Biochemist: The target is a DUF4325 domain-containing protein from Pseudomonadota.

Target sequence: MAYAMNTMRSNISLNQYARGHLVGARATASPLREEVEIALAQGFEVAFDFSGVEATQSFIDELVGVLILRHGPDILGRLIFKSCSEDVQAIIEFVATDRCDQYIKSHSH

Starting nanobody: QLQLVESGGGLVQAGGSMRLSCAASRNIAFITAGWHRQAPGKQRELVAKIYFVVTEYADSVKGRFTISRDNTKNTVYLQMNSLKVEDTAVYYCAALDRAENKTYWGQGTQVTVSS

Folding the sequences together gives this model.
């Protein structure tokens, strides 16, 4: 039996961090990102549930963008994004692409 | 519901190049897209997959094949260079939606590499 199985999933509902229907602050995202890092270190994949929630680029960058910069683009294979509005999806696409490009350029010396 | 339509297959000489395309019926930004192939009498095998910019390749095609995608066109590509007779197979586009835990398949496109 393998010692680590990447089929285990930690699910994070983002609506509990919203004011109204919006999650906007980097200060809200930062401790959540630290929880995500702990789960990833334990072999979990992480699913973010955006049901009923809009999110700013700053929030998504602190949550997801910083993960990419700290751990490299491969970490994306362990992140799942659920129930995203069109705007949230567009922001995640932009942030993920931009931070992956940044990581690759900074590690290609 | 996600529909996938492959195109670009055909006959090519060994050493040649070919590009396959897979058109998706909706946005695939959060979906793991890929190519699988099945030669006669063999099981279907993964060739390449892509999620955001993260790619994975079968050892037999590394350095020769490149997967890419254009999300504005909902399209996934497989660029195949230095083709070998053993690359002859039906190539299937696949999309794995891990949020739904569902895999979608195209109908396949034949690639035939002649010596």
């Amino acid at each position: 039996m393998a010692y680590a199985m990447n089929t285990m999933r930690s699910n994070i509902s983002l609506n509990q961090y919203a004011r109204g229907h919006l999650v906007g602050a980097r200060a809200t995202a930062s401790p959540l990102r630290e929880e995500v890092e702990i789960a990833l270190a334990q072999g979990f994949e992480v699913a973010f549930d955006f049901s009923g929630v809009e999110a700013t680029q700053s929030f998504i960058d602190e949550l997801v963008g910083v993960l990419i910069l700290r751990h490299g683009p491969d970490i994306l294979g362990r992140l799942i994004f659920k129930s995203c509005s069109e705007d949230v999806q567009a922001i995640i696409e932009f942030v993920a692409t931009d931070r992956c490009d940044q990581y690759i350029k900074s590690h290609s010396h | 519901q996600l529909q996938l339509v492959e195109s670009g297959g055909g006959l090519v000489q060994a050493g040649g190049s070919m590009r396959l395309s897979c058109a998706a019926s909706r946005n695939i930004a959060f979906i793991t897209a890929g190519w699988h192939r099945q030669a006669p009498g063999k099981q279907r095998e993964l060739v390449a997959k892509i999620y955001f910019v993260v790619t994975e390749y079968a050892d037999s095609v590394k350095g020769r094949f490149t997967i890419s995608r254009d999300n504005t066109k909902n399209t996934v590509y497989l660029q195949m260079n230095s083709l070998k007779v053993e690359d002859t197979a039906v190539y299937y586009c696949a999309a794995l939606d891990r949020a739904e835990n569902k895999t979608y398949w195209g109908q396949g496109t034949q690639v035939t590499v002649s010596s």

Structural biologist: Every structure and effect on binding here is a computed prediction, presumably reasonable but not measured.

Biochemist: Numbering sequentially along each chain, is A29S/R98A in the nanobody bad news for binding?

Structural biologist: Yes, predicted binding suffers. Ser29 in CDR1 adds a hydrogen bond to the target's Glu93, but removing Arg98 from CDR3 costs a salt bridge to target Glu45 and a hydrogen bond to the Gly77 backbone. Those losses probably outweigh the gain.

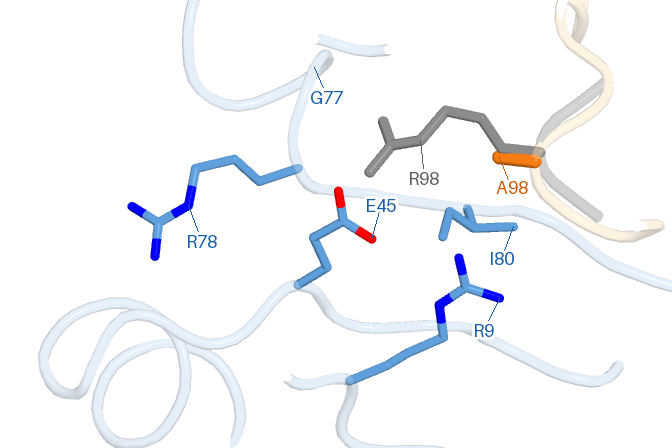
R98A near target Arg9, Glu45 and Gly77, with the old side chain gray, the new one orange and target residues blue. Dashes in these pictures mark polar contacts in a single prediction; some don't hold up in repeat predictions, and the text doesn't count them.

Biochemist: If V54Y/R98Y were adopted, would it be worth keeping?

Structural biologist: No, predicted binding declines sharply, and no reliable pose emerges. Tyrosine cannot supply Arg98's charge, and may be too bulky where Val54 meets target Pro73 and Asp74. Either replacement could be responsible.

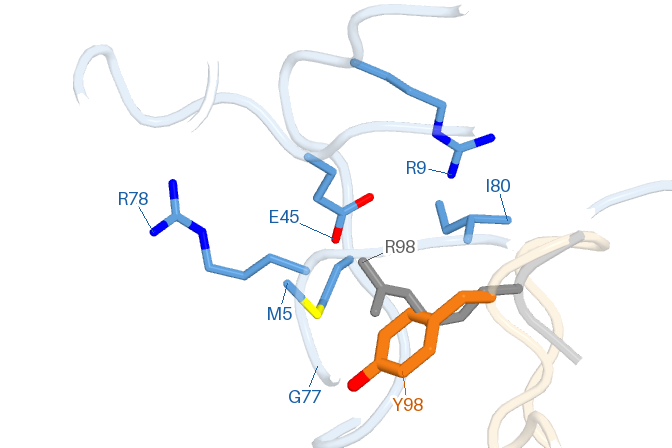
R98Y beside target Arg9, Glu45 and Ile80.

Biochemist: Rate A33L/F52L: helps, hurts, or neutral?

Structural biologist: It helps in the prediction, and becomes the working design. In CDR2, Leu52 keeps phenylalanine's contacts with target Leu76 and Phe81 but leaves Ala96. Its neighbors shift, Val53 reaching target Thr97 and Val54 trading target Asp74 for Leu76. A smaller side chain may let the loop settle, though Leu33 could contribute without any steady target contact.

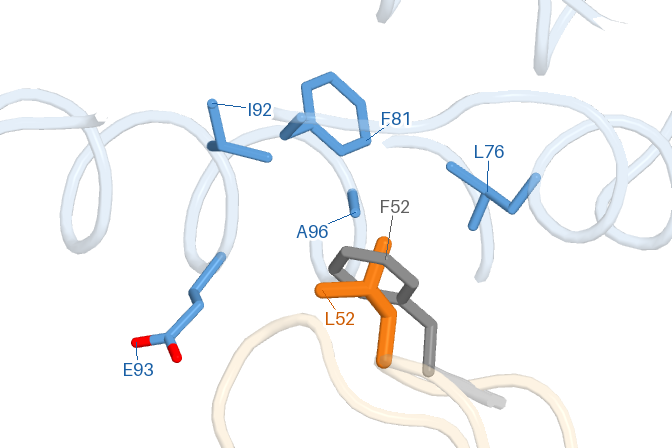
F52L among target Leu76, Phe81 and Ala96.

Biochemist: So if I introduce F30L/I31Y/T32V/T55P, does binding go down?

Structural biologist: Yes, it is expected to drop. Leu30 still meets target Phe81, Cys84 and Gln89 but loses Ile92, and Leu52 slips off target Phe81. The other three replacements make no lasting contact, but might alter loop shape.

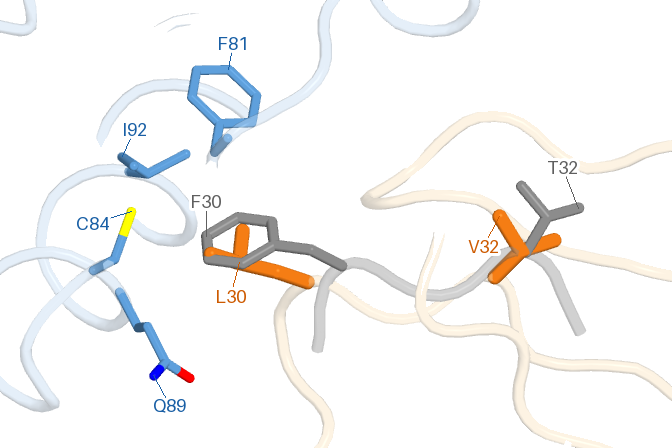
F30L and T32V with target Phe81, Cys84, Gln89 and Ile92.

Biochemist: Frankly, is Y51L bad news?

Structural biologist: Yes, modelled binding suffers. Tyr51 lies against target Leu76 and Gly77 and hydrogen-bonds to the Leu79 backbone. Leucine, shorter and without a hydroxyl, loses that bond and only grazes the other two, suggesting that both reach and a polar tip matter.

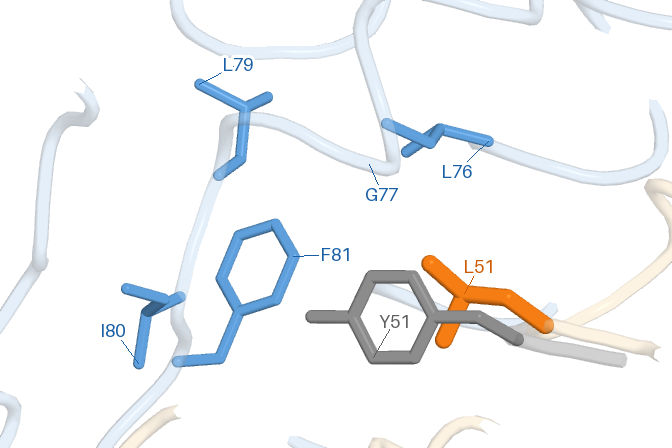
Y51L beside target Leu76, Gly77 and Leu79.

Biochemist: Would V53P be worth keeping?

Structural biologist: Yes, predicted binding improves, so it joins the working design. Proline retains valine's contacts with target Thr97 and Cys100 and adds Leu76 and Ala96. Its ring may both fit between these helical surfaces and stiffen CDR2. Elsewhere, the binder's Asn101 gains a hydrogen bond to target Arg9.

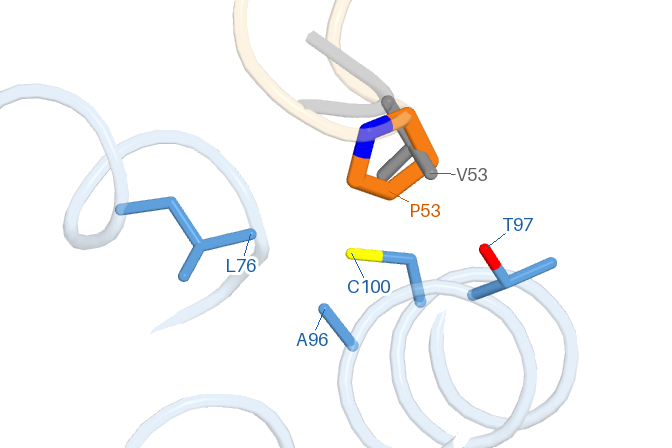
V53P among target Leu76, Ala96, Thr97 and Cys100.

Biochemist: How does F30L rate alone: helpful, harmful, or neutral?

Structural biologist: Harmful, by the prediction. Leucine touches the same target residues as phenylalanine, but Leu52 moves from target Phe81 toward Ile92 and Glu93, and Asn101 loses its bond to target Arg9. The cost may lie in that rearrangement.

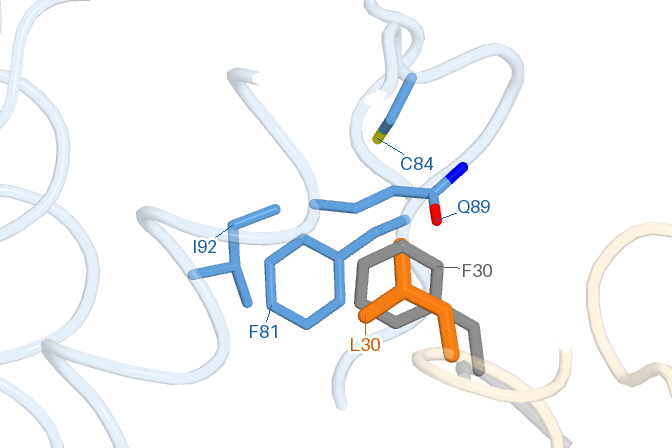
F30L against target Phe81, Cys84, Gln89 and Ile92.

Biochemist: If I introduce F30R/L33Y/G34A/Y51I, does binding fall?

Structural biologist: Yes, it is predicted to fall steeply, with no dependable pose. Arginine would bring charge to the greasy patch around target Phe81 and Ile92, and isoleucine cannot make Tyr51's hydrogen bond. Both are plausible causes, but this trial cannot separate the four replacements.

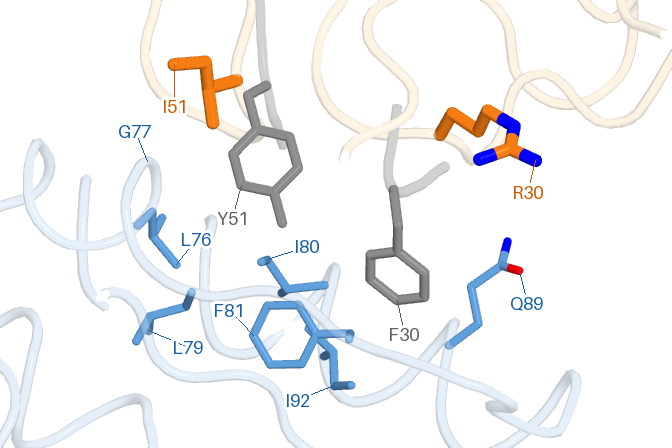
F30R and Y51I laid onto the earlier design's pose, near target Leu76, Leu79, Phe81 and Ile92.

Biochemist: Is P53M bad news for binding?

Structural biologist: Yes, computed binding suffers. Methionine reaches the same target residues as proline, although Leu52 loses target Phe81. That suggests proline contributes through its shape or rigidity as well as its hydrophobic surface.

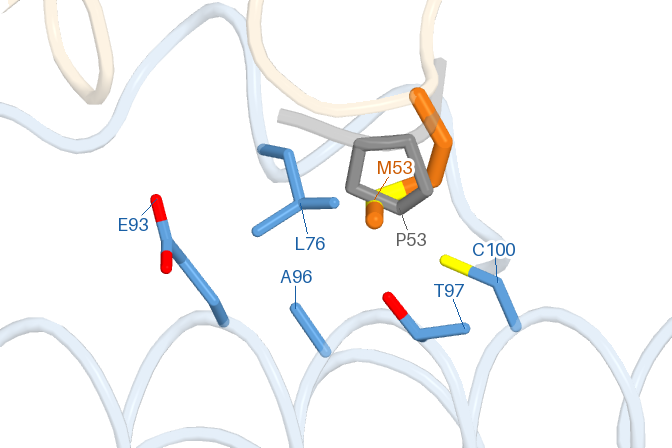
P53M among target Leu76, Ala96, Thr97 and Cys100.

Biochemist: If R98P were adopted, would it deserve to stay?

Structural biologist: No, predicted binding declines. Proline preserves the backbone hydrogen bond to target Arg9 and the contact with Ile80, but gives up the Glu45 salt bridge and the bonds to the target's Gly77 and Leu79 backbone. Arginine's long, charged side chain seems to be what counts.

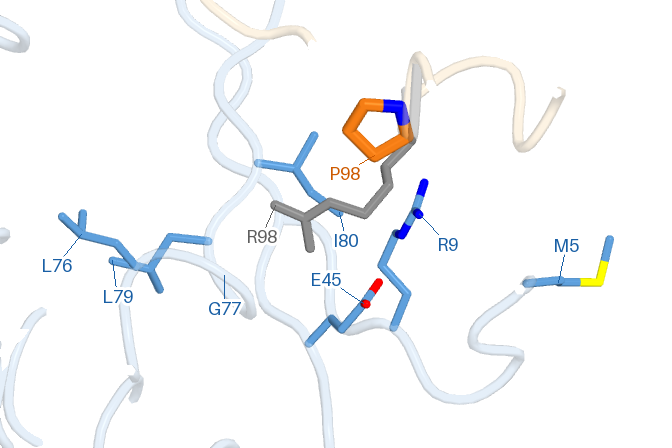
R98P near target Arg9, Glu45, Gly77, Leu79 and Ile80.

Biochemist: Does L96E help, hurt, or neither?

Structural biologist: It is neutral in the prediction, and the working design keeps Leu96. Neither side chain steadily touches the target, which probably explains why the charge is tolerated.

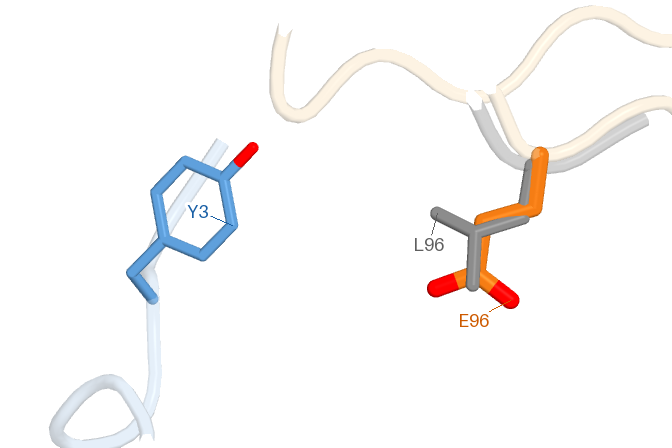
L96E with target Tyr3.

Biochemist: So with L33Y/K49T/L96Y/N101I, does binding go down?

Structural biologist: Yes, modelled binding drops. Tyr96 picks up target Tyr3, but Ile101 cannot keep asparagine's hydrogen bond to target Arg9. Binder positions 33 and 49 still have no steady contact, while Leu52, Pro53 and framework Asn71 lose target Phe81, Thr97 and Glu93, respectively. The new contact apparently fails to compensate.

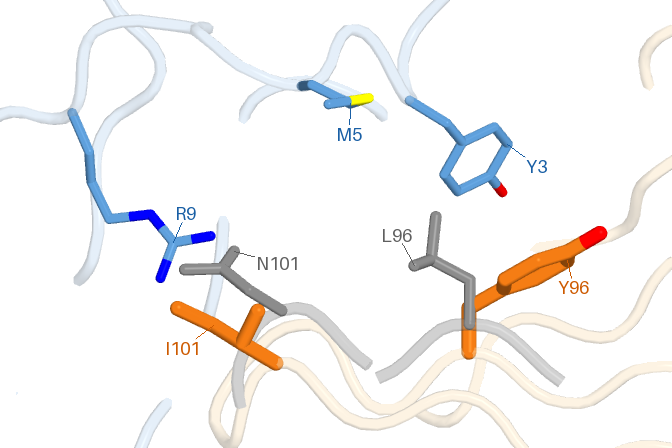
N101I and L96Y near target Tyr3, Met5 and Arg9.

Biochemist: Rate I28V/A29I/F30L/E56N: helps, hurts, or neutral?

Structural biologist: It helps predicted binding, and all four enter the working design. Ile29 spans target Gln89 and Glu93, a helical turn apart, where alanine reaches only Gln89. Leu30 keeps phenylalanine's partners, and Leu52 exchanges target Phe81 for Ile92 and Ala96. Since F30L alone hurts, its companions presumably offset it or change its fit. Ile29 is the visible candidate, but Val28 and Asn56 could act indirectly.

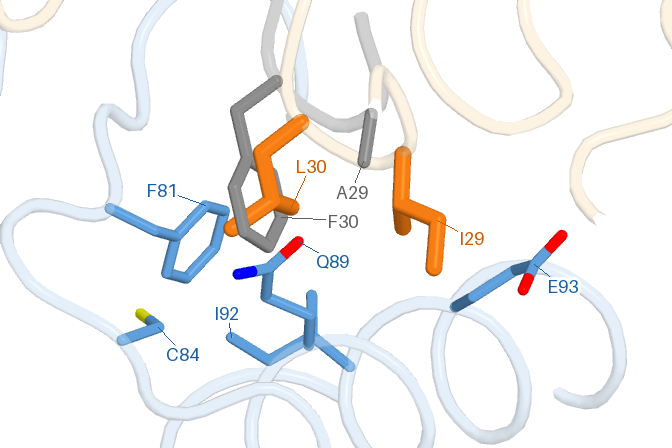
F30L and A29I against target Phe81, Gln89, Ile92 and Glu93.

Biochemist: Plainly, is V28I/I29A/L30F/P53V bad news?

Structural biologist: Yes, predicted binding suffers badly. With these starting residues restored, position 29 loses target Glu93, position 53 loses target Leu76 and Ala96, and Leu52 leaves target Ile92 and Ala96. Phe30 keeps leucine's partners, so thinner packing elsewhere along the helices is the likely cause.

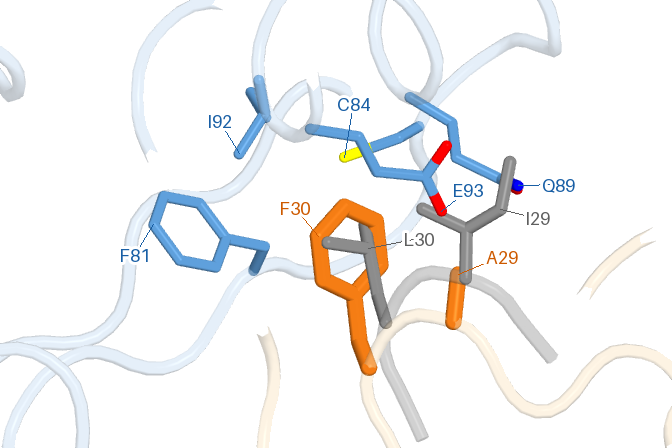
L30F and I29A beside target Phe81, Gln89, Ile92 and Glu93.

Biochemist: Would L52Y be worth adopting?

Structural biologist: No, computed binding declines greatly, and the nanobody cannot be placed with confidence. Leu52 sits among the target's nonpolar Leu76, Ile92 and Ala96, which may offer neither room for tyrosine nor a partner for its hydroxyl.

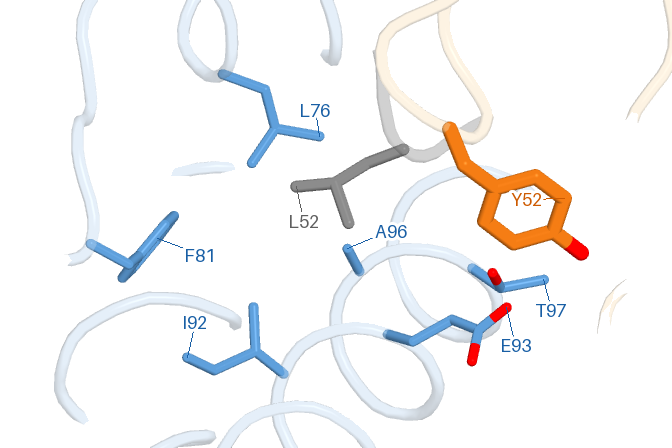
L52Y laid onto the earlier design's pose, among target Leu76, Phe81, Ile92 and Ala96.

Biochemist: What is your rating of L30D/P53G?

Structural biologist: It hurts predicted binding severely. Asp30 gives up leucine's packing and merely brushes target Ile80 and Phe81, while Gly53 gives up proline's and only skims target Glu93 and Thr97. Charge on a hydrophobic patch and a looser CDR2 probably both contribute.

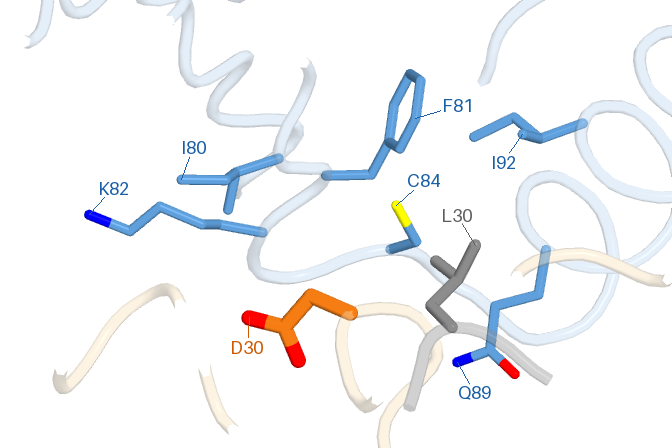
L30D near target Ile80, Phe81, Cys84 and Ile92.

Biochemist: And if I introduce L30N/T55P/L96D/N101D, does binding go down?

Structural biologist: Yes, it is expected to drop. Asp101 gains a salt bridge to target Arg9, but polar Asn30 keeps only target Gln89, losing Phe81, Cys84 and Ile92. Pro55 and Asp96 have no steady partners, and Val54 loses target Leu76. Lost hydrophobic packing seems to outweigh the new charge pair.

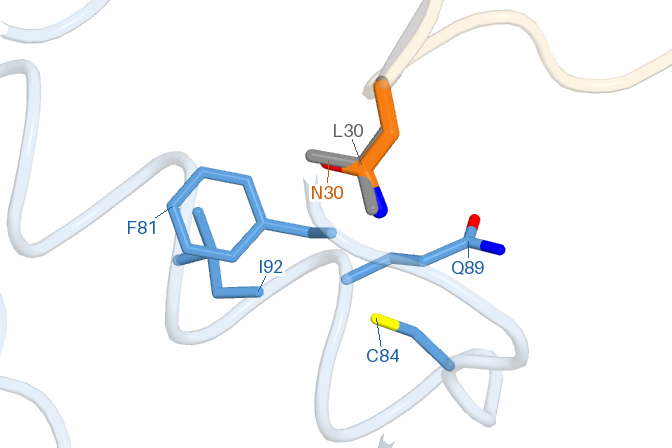
L30N beside target Phe81, Cys84, Gln89 and Ile92.

Biochemist: Which design is best overall?

Structural biologist: The working design carrying I28V/A29I/F30L/A33L/F52L/V53P/E56N. It is predicted to bind far better than the start, with a confidently modelled interface.

Its sequence: QLQLVESGGGLVQAGGSMRLSCAASRNVILITLGWHRQAPGKQRELVAKIYLPVTNYADSVKGRFTISRDNTKNTVYLQMNSLKVEDTAVYYCAALDRAENKTYWGQGTQVTVSS

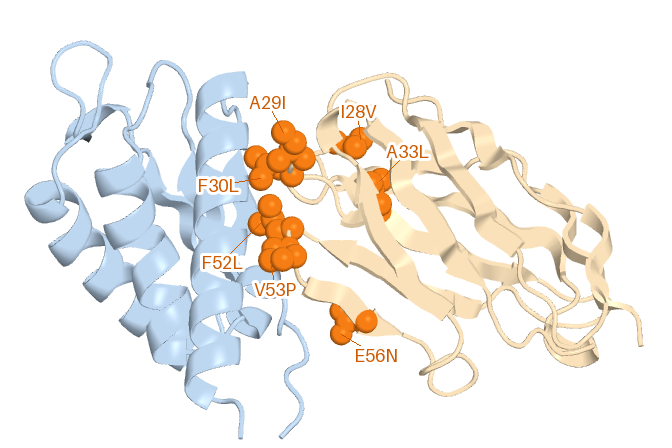
The whole final complex, with the target pale blue, the binder pale orange and side chains that differ from the start as orange spheres.

Biochemist: So what does this target want from a binder?

Structural biologist: The predictions favor closely fitted hydrophobic packing supported by polar anchors. In CDR1, that means a nonpolar residue at 30 against target Phe81, Cys84 and Ile92. Phenylalanine does better in the direct comparison, while leucine serves in the combination that includes Ile29. In CDR2, they favor Leu52 and a compact, rigid Pro53 against target Leu76 and Ala96, with Val54 beside target Pro73.

The favored anchors are Tyr51, bonding to the target's Leu79 backbone, and Arg98, pairing with target Glu45. Binder position 96 appears to tolerate glutamate. The predictions argue against polar or charged residues at 30, tyrosine at 52, flexible residues at 53 and replacing either anchor, although the evidence on polarity at 30 comes only from combined replacements.